The target is a DUF2188 domain-containing protein from Bradyrhizobium.

Target sequence: MARIQHIVTLHNDEWTVVVNGKHSAPYATQKEAIRAAVDAAHADGKAGHDAQVLVQRENHQFRMEWTYGHDPYPPAG

Starting antibody Fv, numbered sequentially along each chain: VH: EVQLVESGGGLVQPGGSLRLSCAASGFTSDIGGTHWVRQAPGKGLEWVASIFLILVGTYYADSVKGRFTISADTSKNTAYLQMNSLRAEDTAVYYCARDGENGMDYWGQGTLVTVSS VL: DIQMTQSPSSLSASVGDRVTITCRASQRNIKGNSVAWYQQKPGKAPKLLIYSASNLQSGVPSRFSGSRSGTDFTLTISSLQPEDFATYYCQQALELSYLTFGQGTKVEIK

This is the structural model for those sequences.
Amino acid sequence: MARIQHIVTLHNDEWTVVVNGKHSAPYATQKEAIRAAVDAAHADGKAGHDAQVLVQRENHQFRMEWTYGHDPYPPAG
Amino acid sequence: EVQLVESGGGLVQPGGSLRLSCAASGFTSDIGGTHWVRQAPGKGLEWVASIFLILVGTYYADSVKGRFTISADTSKNTAYLQMNSLRAEDTAVYYCARDGENGMDYWGQGTLVTVSS
Amino acid sequence: DIQMTQSPSSLSASVGDRVTITCRASQRNIKGNSVAWYQQKPGKAPKLLIYSASNLQSGVPSRFSGSRSGTDFTLTISSLQPEDFATYYCQQALELSYLTFGQGTKVEIK
């Protein structure tokens, strides 16, 4: 069991999801990147991993957005 | 109590190398980044480098890319700035800063680097 | 590349004055309210005042405020106090590759 963090971050003026230091293809909006990260983290959690989604705020800080086994899937709203 | 203490500054000749250390204590979270920000005598603040452990990511100002390397040793709660190929324009006080809740809330006292013949 | 152009570079003011400092971001740098403001006094490390363009950091007096209009970000001190004589810096705070500061505005006693 490994902890897998999916980090939604702004890179080159585009939203991406970072997993283990590797950036995804870009998303048009933060919301789209968050949903993709949650879907991927849910799949990791189903596979037995400790999966989380963190999101870069409008500054360079991060917040915990979603945790497998703690937050609902699909995410509310 | 959160504290950051820089060390490793000094006088060095052009082309030389120096390693700065930033020892941190009192932190309960590692989500934020650790940063080096420098200030040349009588000048403004210049961001130099950042490390975000959760991203496995390091970021550098264009003026130092290829010459400086930021790293961290989590077992010692210490970040480092390895400075190679130093130039006179690198002369500055180097601050270590670390993110709090909303921005760079925590700063050390600074360590002076002088690059001179 | 993110550039923050700050104006004025210095100003002189009296206690009680309203002071306004502007930071202009290049168009490529503007996503949301991604600018922070810092205060630095001589011999001291900078202190965060404003984050996300308009949010006041905890412990910062309410005479400080921030706003955005297009590519212009503004720090306002509504009634300058003796302890506010310092240098102020804006910073692009969102794009991790370029956490760049403006060149600074020195606020001096008149």

Nothing here is measured in an assay: every structure and every effect on binding is a model's prediction.

## Step 1: Heavy G103L

Predicted binding by the heavy G103L variant trails that of the starting design. Gly103, in CDR-H3, only grazes target His60 and Gln61, and with leucine the complex cannot be placed reliably. The loop may lack room for a large side chain or need glycine's backbone freedom. The starting design remains the current lead.

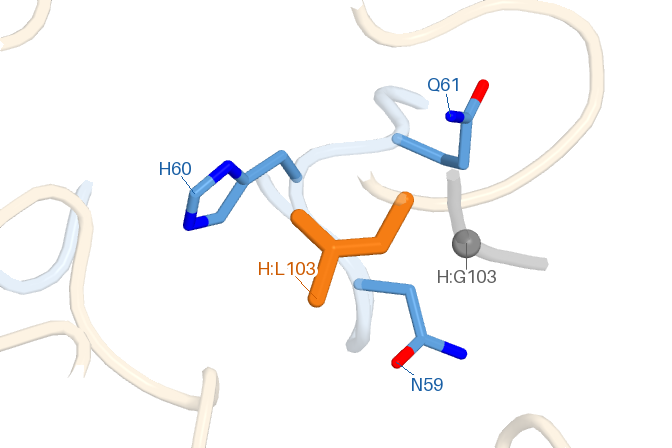
Heavy G103L near target Asn59, His60 and Gln61, with the old side chain gray, the new one orange and target residues blue. These views use one predicted model apiece and draw its polar contacts as dashes; the discussion ignores those that don't recur across predictions.

## Step 2: Heavy I31M/L55I

Heavy I31M/L55I is expected to raise affinity for the target. In CDR-H1, Ile31 rests against target Leu54 and Phe62; methionine keeps the Leu54 contact and forms a backbone hydrogen bond with Phe62. In CDR-H2, Ile55 covers the same hydrophobic patch as leucine: target Ile7, Val18 and Phe62. This step cannot apportion the gain, and the pair becomes the current lead.

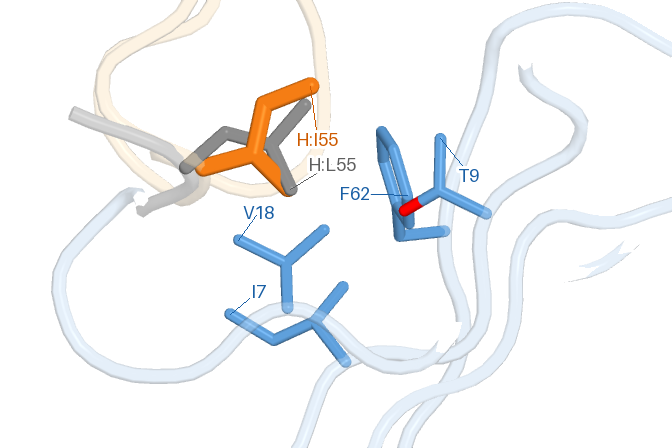
Heavy L55I beside target Ile7, Thr9, Val18 and Phe62.

## Step 3: Heavy G103A/light L99E

Swap in heavy G103A/light L99E and the predicted result is a weaker binder. Ala103 merely brushes target Asn59. In CDR-L3, Glu99 retains leucine's contact with target His60 and adds a hydrogen bond, but heavy Met31, Ile55 and Val56 each lose a contact. Burying a charge or stiffening CDR-H3 could be responsible, and neither mutation is kept.

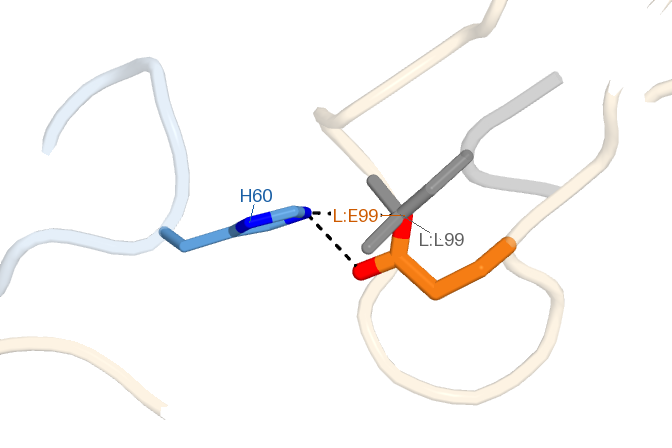
Light L99E beside target His60.

## Step 4: Heavy F52G

With heavy F52G in place, modelled binding is far worse than the current lead's. Phe52, in CDR-H2, lies against target His60, and without it no dependable bound arrangement emerges. The ring probably supplies a wall for the histidine and may also support its own loop. Phenylalanine stays.

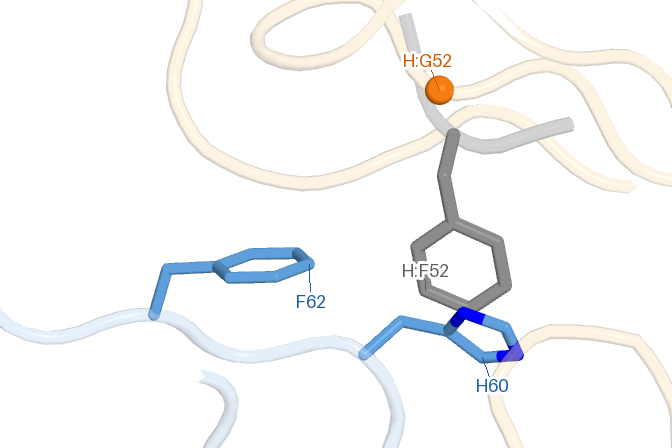
Heavy F52G near target His60 and Phe62.

## Step 5: Heavy D99V

Computed binding by the heavy D99V variant falls below that of the current lead. Asp99, in CDR-H3, hydrogen-bonds to target His60 and Gln61. Valine still touches Gln61, but its side chain cannot make either bond, and heavy Glu101 and Asn102 lose their bonds to target Arg57. New polar contacts elsewhere apparently fail to compensate, so aspartate is retained.

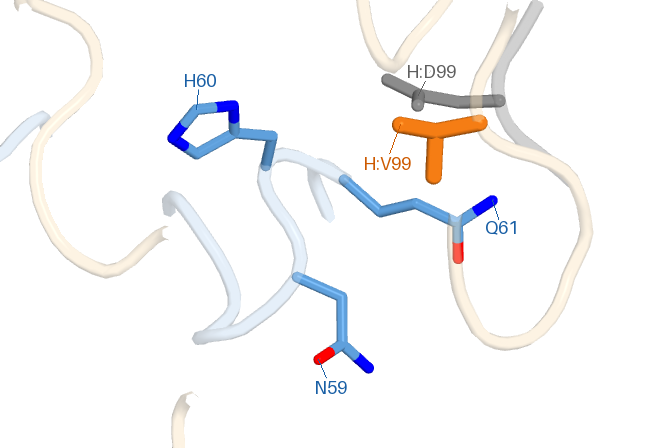
Heavy D99V near target Asn59, His60 and Gln61.

## Step 6: Light L94Y

Light L94Y is predicted to strengthen binding. Leu94, in CDR-L3, contacts target Leu10, Gln56, Glu58 and Asn59. Tyrosine preserves the backbone hydrogen bond to Gln56 and, while giving up Asn59, reaches Trp15 and Arg57. A broad ring with a polar tip plausibly suits this mixture of hydrophobic and polar neighbors. The variant becomes the current lead.

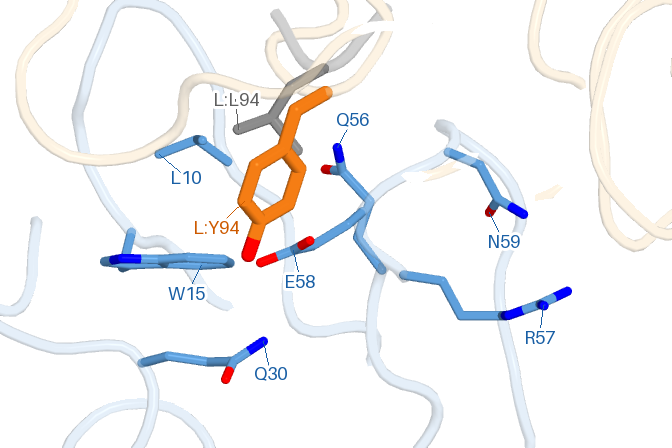
Light L94Y among target Leu10, Trp15, Gln56, Arg57, Glu58 and Asn59.

## Step 7: Heavy G32T/light A93K

Introduce heavy G32T/light A93K and the binder is expected to end up much weaker. Heavy position 32 only skims target Gln61 before and after. Light Ala93 bonds to target His60 through its backbone; lysine bonds to Asn59 and His60 but loses the backbone-to-backbone pairing. Heavy Met31 also loses its hold on target Leu54 and Phe62. Either larger side chain might disturb the fit, and both are dropped.

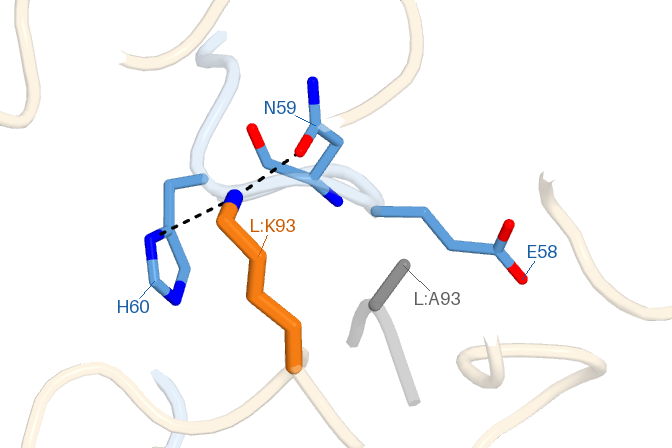
Light A93K beside target Glu58, Asn59 and His60.

## Step 8: Light Y94V

With light Y94V in place, the target is predicted to be engaged far less well than by the current lead. Valine maintains the backbone bond to target Gln56, but of tyrosine's packing partners only Leu10 remains. It seems too short to span the surface toward Trp15, Arg57 and Glu58. Tyr94 stays.

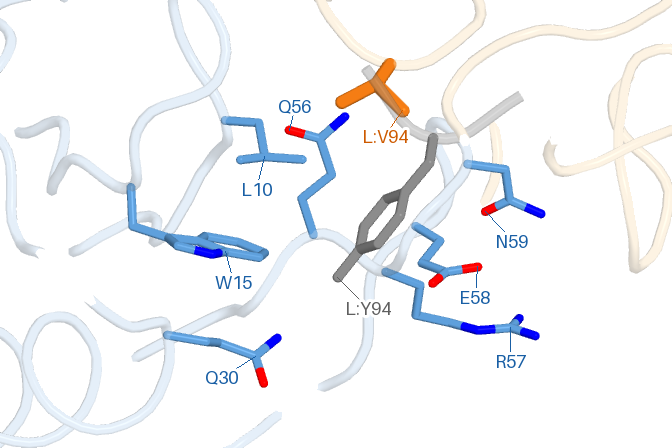
Light Y94V among target Leu10, Trp15, Gln56, Arg57 and Glu58.

## Step 9: Heavy I55T

Modelled binding by the heavy I55T variant lags far behind that of the current lead. Isoleucine touches target Ile7, Val18 and Phe62, whereas threonine reaches only Ile7. Heavy Tyr59 also lets go of target His11. Threonine shares isoleucine's branching but is smaller and polar, probably a poor cover for this greasy patch. It is not adopted.

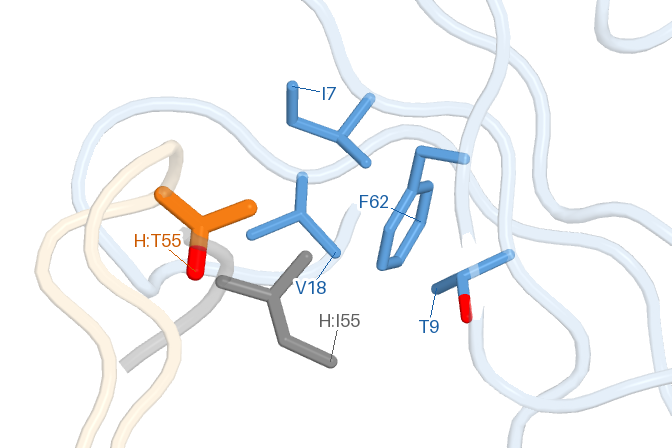
Heavy I55T near target Ile7, Thr9, Val18 and Phe62.

## Step 10: Heavy I55Y/light L96V

Heavy I55Y/light L96V is expected to lower affinity sharply. Tyr55 keeps target Ile7 and Phe62 but trades Val18 for Gln5, while heavy Ile54 and Val56 lose contacts. In CDR-L3, Val96 retains leucine's partners, target Gln56 and His60, and adds Phe62. The bulky ring may displace CDR-H2, although valine could also contribute. The current lead is unchanged.

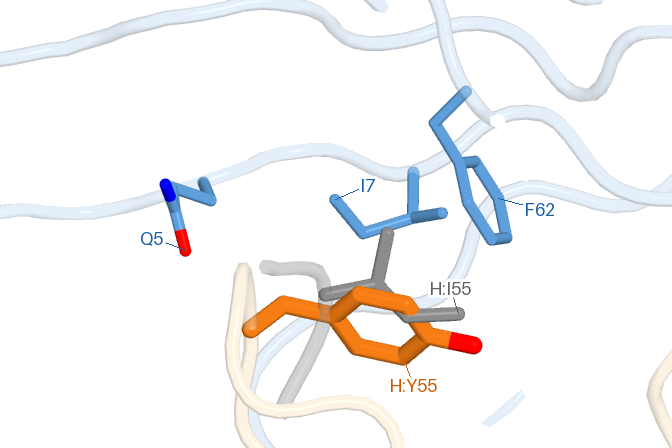
Heavy I55Y near target Gln5, Ile7 and Phe62, with the old binder overlaid on the new pose.

## Step 11: Light E95D

Swap in light E95D and the model predicts a stronger binder. Both acids hydrogen-bond to the backbone of target Asn12 and Asp13 and touch His11, but aspartate exchanges packing against Asn12 for Leu10. Light Ser52 also gains a bond to the backbone of target Glu58. The shorter side chain may seat CDR-L3 more snugly, outweighing the like charge of nearby target Asp13. This becomes the current lead.

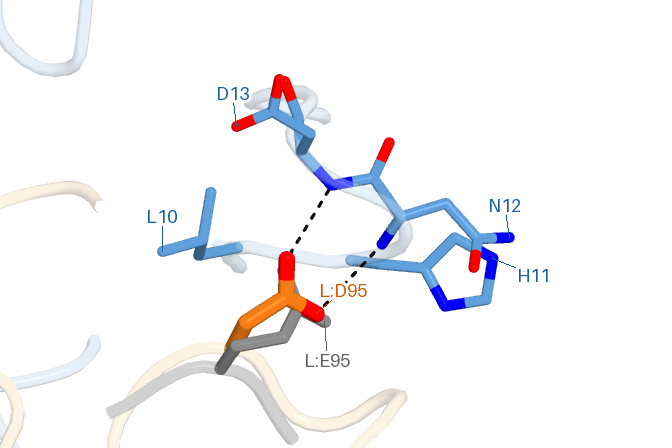
Light E95D beside target Leu10, His11, Asn12 and Asp13.

## Step 12: Light D95H

With light D95H in place, computed binding is weaker than the current lead's. Histidine touches target Leu10 and Asp13 and removes the clash of charges, but forfeits the bonds to the Asn12 and Asp13 backbone. Light Leu96 loses its backbone pairing with Leu10 as well. Those bonds appear to matter more than the repulsion, and Asp95 stays.

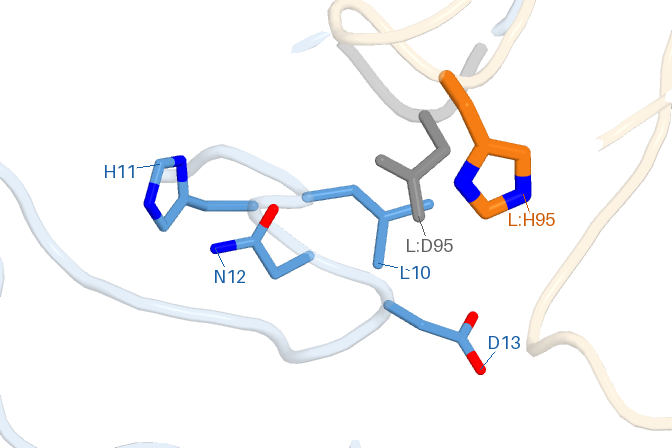
Light D95H beside target Leu10, His11, Asn12 and Asp13.

## Step 13: Heavy I55G

Predicted binding by the heavy I55G variant falls far short of the current lead's. Glycine abandons isoleucine's contacts with target Ile7 and Val18, forming a backbone bond with Gly21 instead. Heavy Val56 moves onto Ile7, apparently an inadequate replacement. As with threonine, the likely cost is lost hydrophobic coverage, so Ile55 is kept.

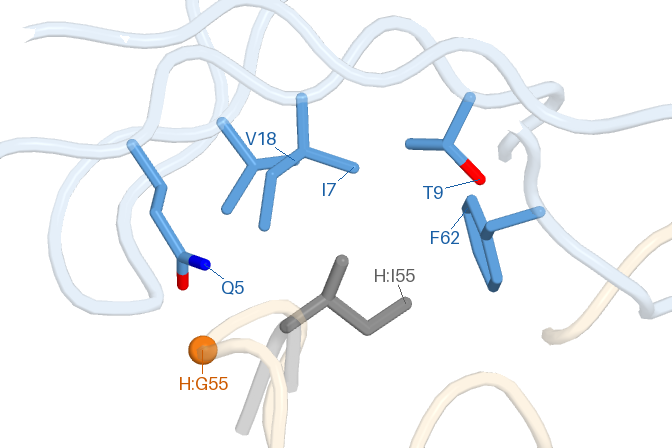
Heavy I55G near target Ile7, Val18 and Phe62.

## Step 14: Heavy M31I

Heavy M31I is expected to reduce affinity. Methionine nestles against target Leu54 and Phe62 and pairs with the Phe62 backbone; the restored isoleucine makes only glancing contact with them. This reversal isolates one mutation from step 2 and suggests that a long, flexible side chain fits better in the current lead. Met31 remains.

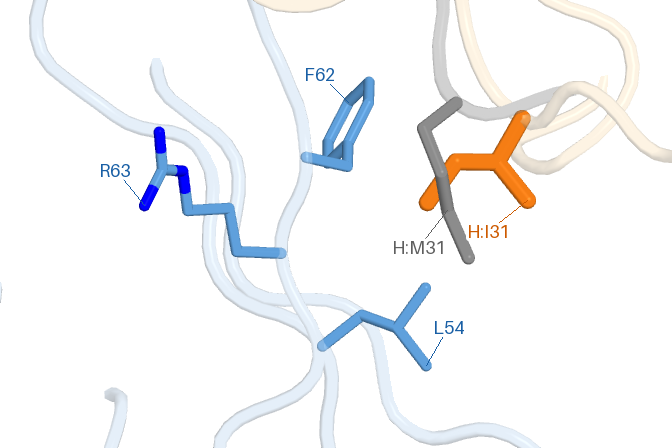
Heavy M31I beside target Leu54, Phe62 and Arg63.

## Step 15: Light L96I

Put in light L96I and the binder is predicted to become much weaker. Isoleucine preserves the backbone pairing with target Leu10 and the contact with His60, but exchanges Gln56 for Thr9. Heavy Met31 and Gly103 each lose an interaction. Branching nearer the backbone may alter the fit, though these modest changes do not fully explain so large a drop. Leucine stays.

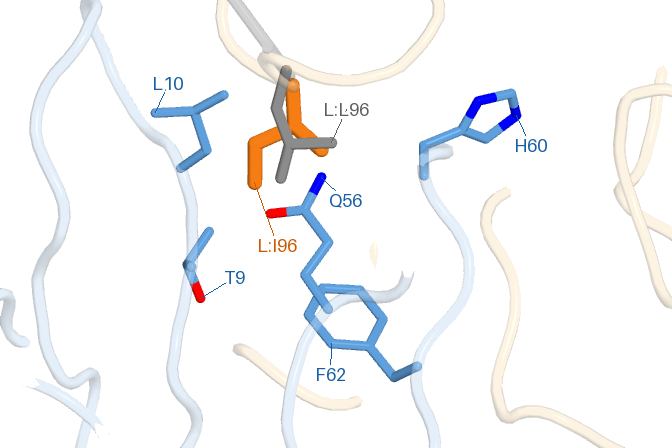
Light L96I among target Thr9, Leu10, Gln56, His60 and Phe62.

## Step 16: Heavy I54V/light S97V

With heavy I54V/light S97V in place, modelled binding is far poorer than the current lead's. Shortening heavy Ile54 replaces contacts to target Ile7 and Phe62 with one to target Leu54. Light Ser97 hydrogen-bonds to the side chain and backbone of target Asn12; valine, lacking a hydroxyl, simply rests against His11. Either loss could matter, and neither mutation is carried forward.

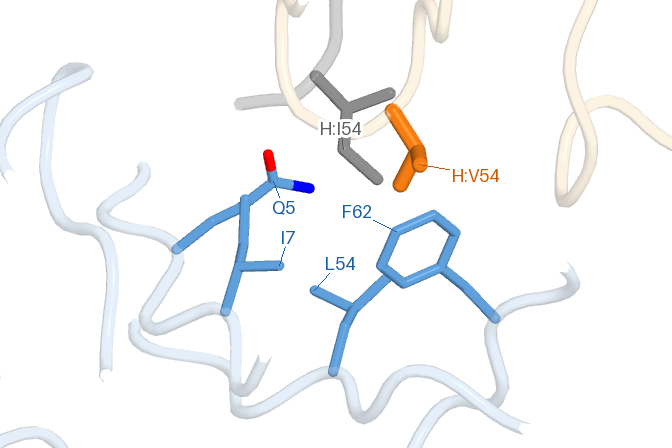
Heavy I54V near target Gln5, Ile7, Leu54 and Phe62.

## Step 17: Light Y94F/L99I

Computed binding by the light Y94F/L99I variant is far below that of the current lead. Phe94 keeps target Leu10, Trp15, Glu58 and the backbone bond to Gln56, but no longer lies against Gln56, Arg57 or Asn59. Ile99 contacts target His60 as leucine does. Tyrosine's hydroxyl may help position the ring, but the accompanying mutation prevents a firm conclusion. Both are set aside.

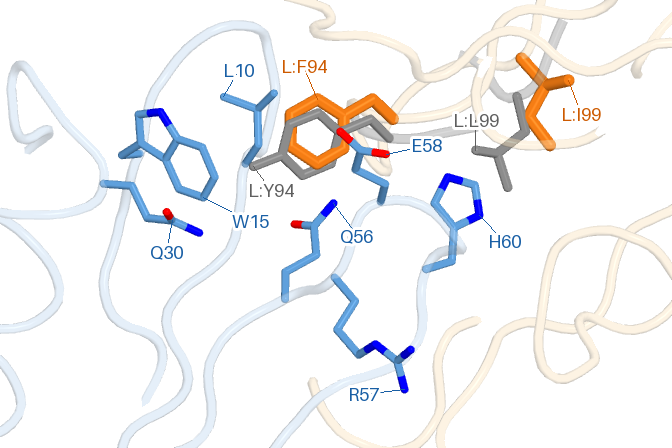
Light Y94F/L99I near target Leu10, Trp15, Gln56, Arg57, Glu58 and His60.

## Step 18: Heavy Y59K/light L96N

Heavy Y59K/light L96N is expected to weaken binding greatly. Heavy Tyr59 touches and hydrogen-bonds to target His11, while light Leu96 contacts target Gln56 and His60 and pairs with the Leu10 backbone. The variant yields no trustworthy complex, so its contacts are unknown. Losing the ring, making position 96 polar, or both could be the cause. The current lead stands.

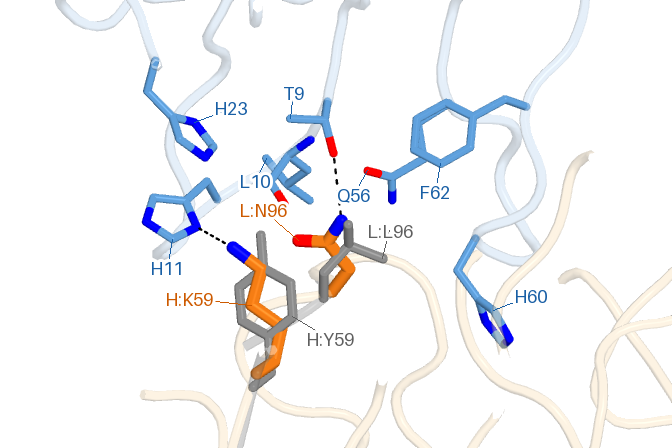
Heavy Y59K/light L96N near target Leu10, His11, Gln56 and His60.

## What the predictions favor

The best design carries heavy I31M/L55I and light L94Y/E95D. It has a confidently modelled interface and is predicted to bind far better than the starting design.

Final sequence: VH: EVQLVESGGGLVQPGGSLRLSCAASGFTSDMGGTHWVRQAPGKGLEWVASIFLIIVGTYYADSVKGRFTISADTSKNTAYLQMNSLRAEDTAVYYCARDGENGMDYWGQGTLVTVSS VL: DIQMTQSPSSLSASVGDRVTITCRASQRNIKGNSVAWYQQKPGKAPKLLIYSASNLQSGVPSRFSGSRSGTDFTLTISSLQPEDFATYYCQQAYDLSYLTFGQGTKVEIK

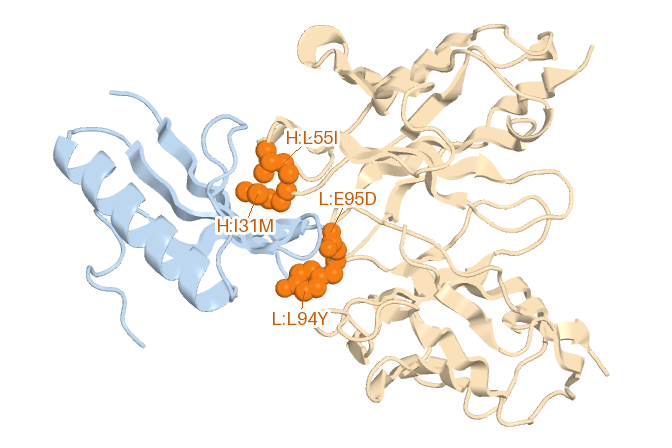
The whole final complex, with the target pale blue, the binder pale orange and side chains that differ from the start as orange spheres.

On the target strands bearing Ile7, Val18, Leu54 and Phe62, the predictions favor well-sized aliphatic side chains: methionine at heavy 31 and isoleucine at heavy 55, alongside the original heavy Ile54. Avoid shrinking heavy 55 or making it polar.

Around target His60 and Gln61, they favor the ring of heavy Phe52, the hydrogen bonds of heavy Asp99 and glycine at heavy 103. Light Leu96 appears sensitive to shape, since even its isomer fares much worse. Light Ala93 and Leu99 are sensible to retain, although they are changed only in pairs.

Between target Leu10, Trp15 and Gln56 to Asn59, the predictions favor the broad reach of tyrosine at light 94. At target His11 to Asp13, they favor a short hydrogen-bond acceptor, aspartate, at light 95, with more tentative support for light Ser97 and heavy Tyr59. Avoid giving up these hydrogen bonds merely to remove a like charge, and do not assume that a chemically similar side chain will fit the same space.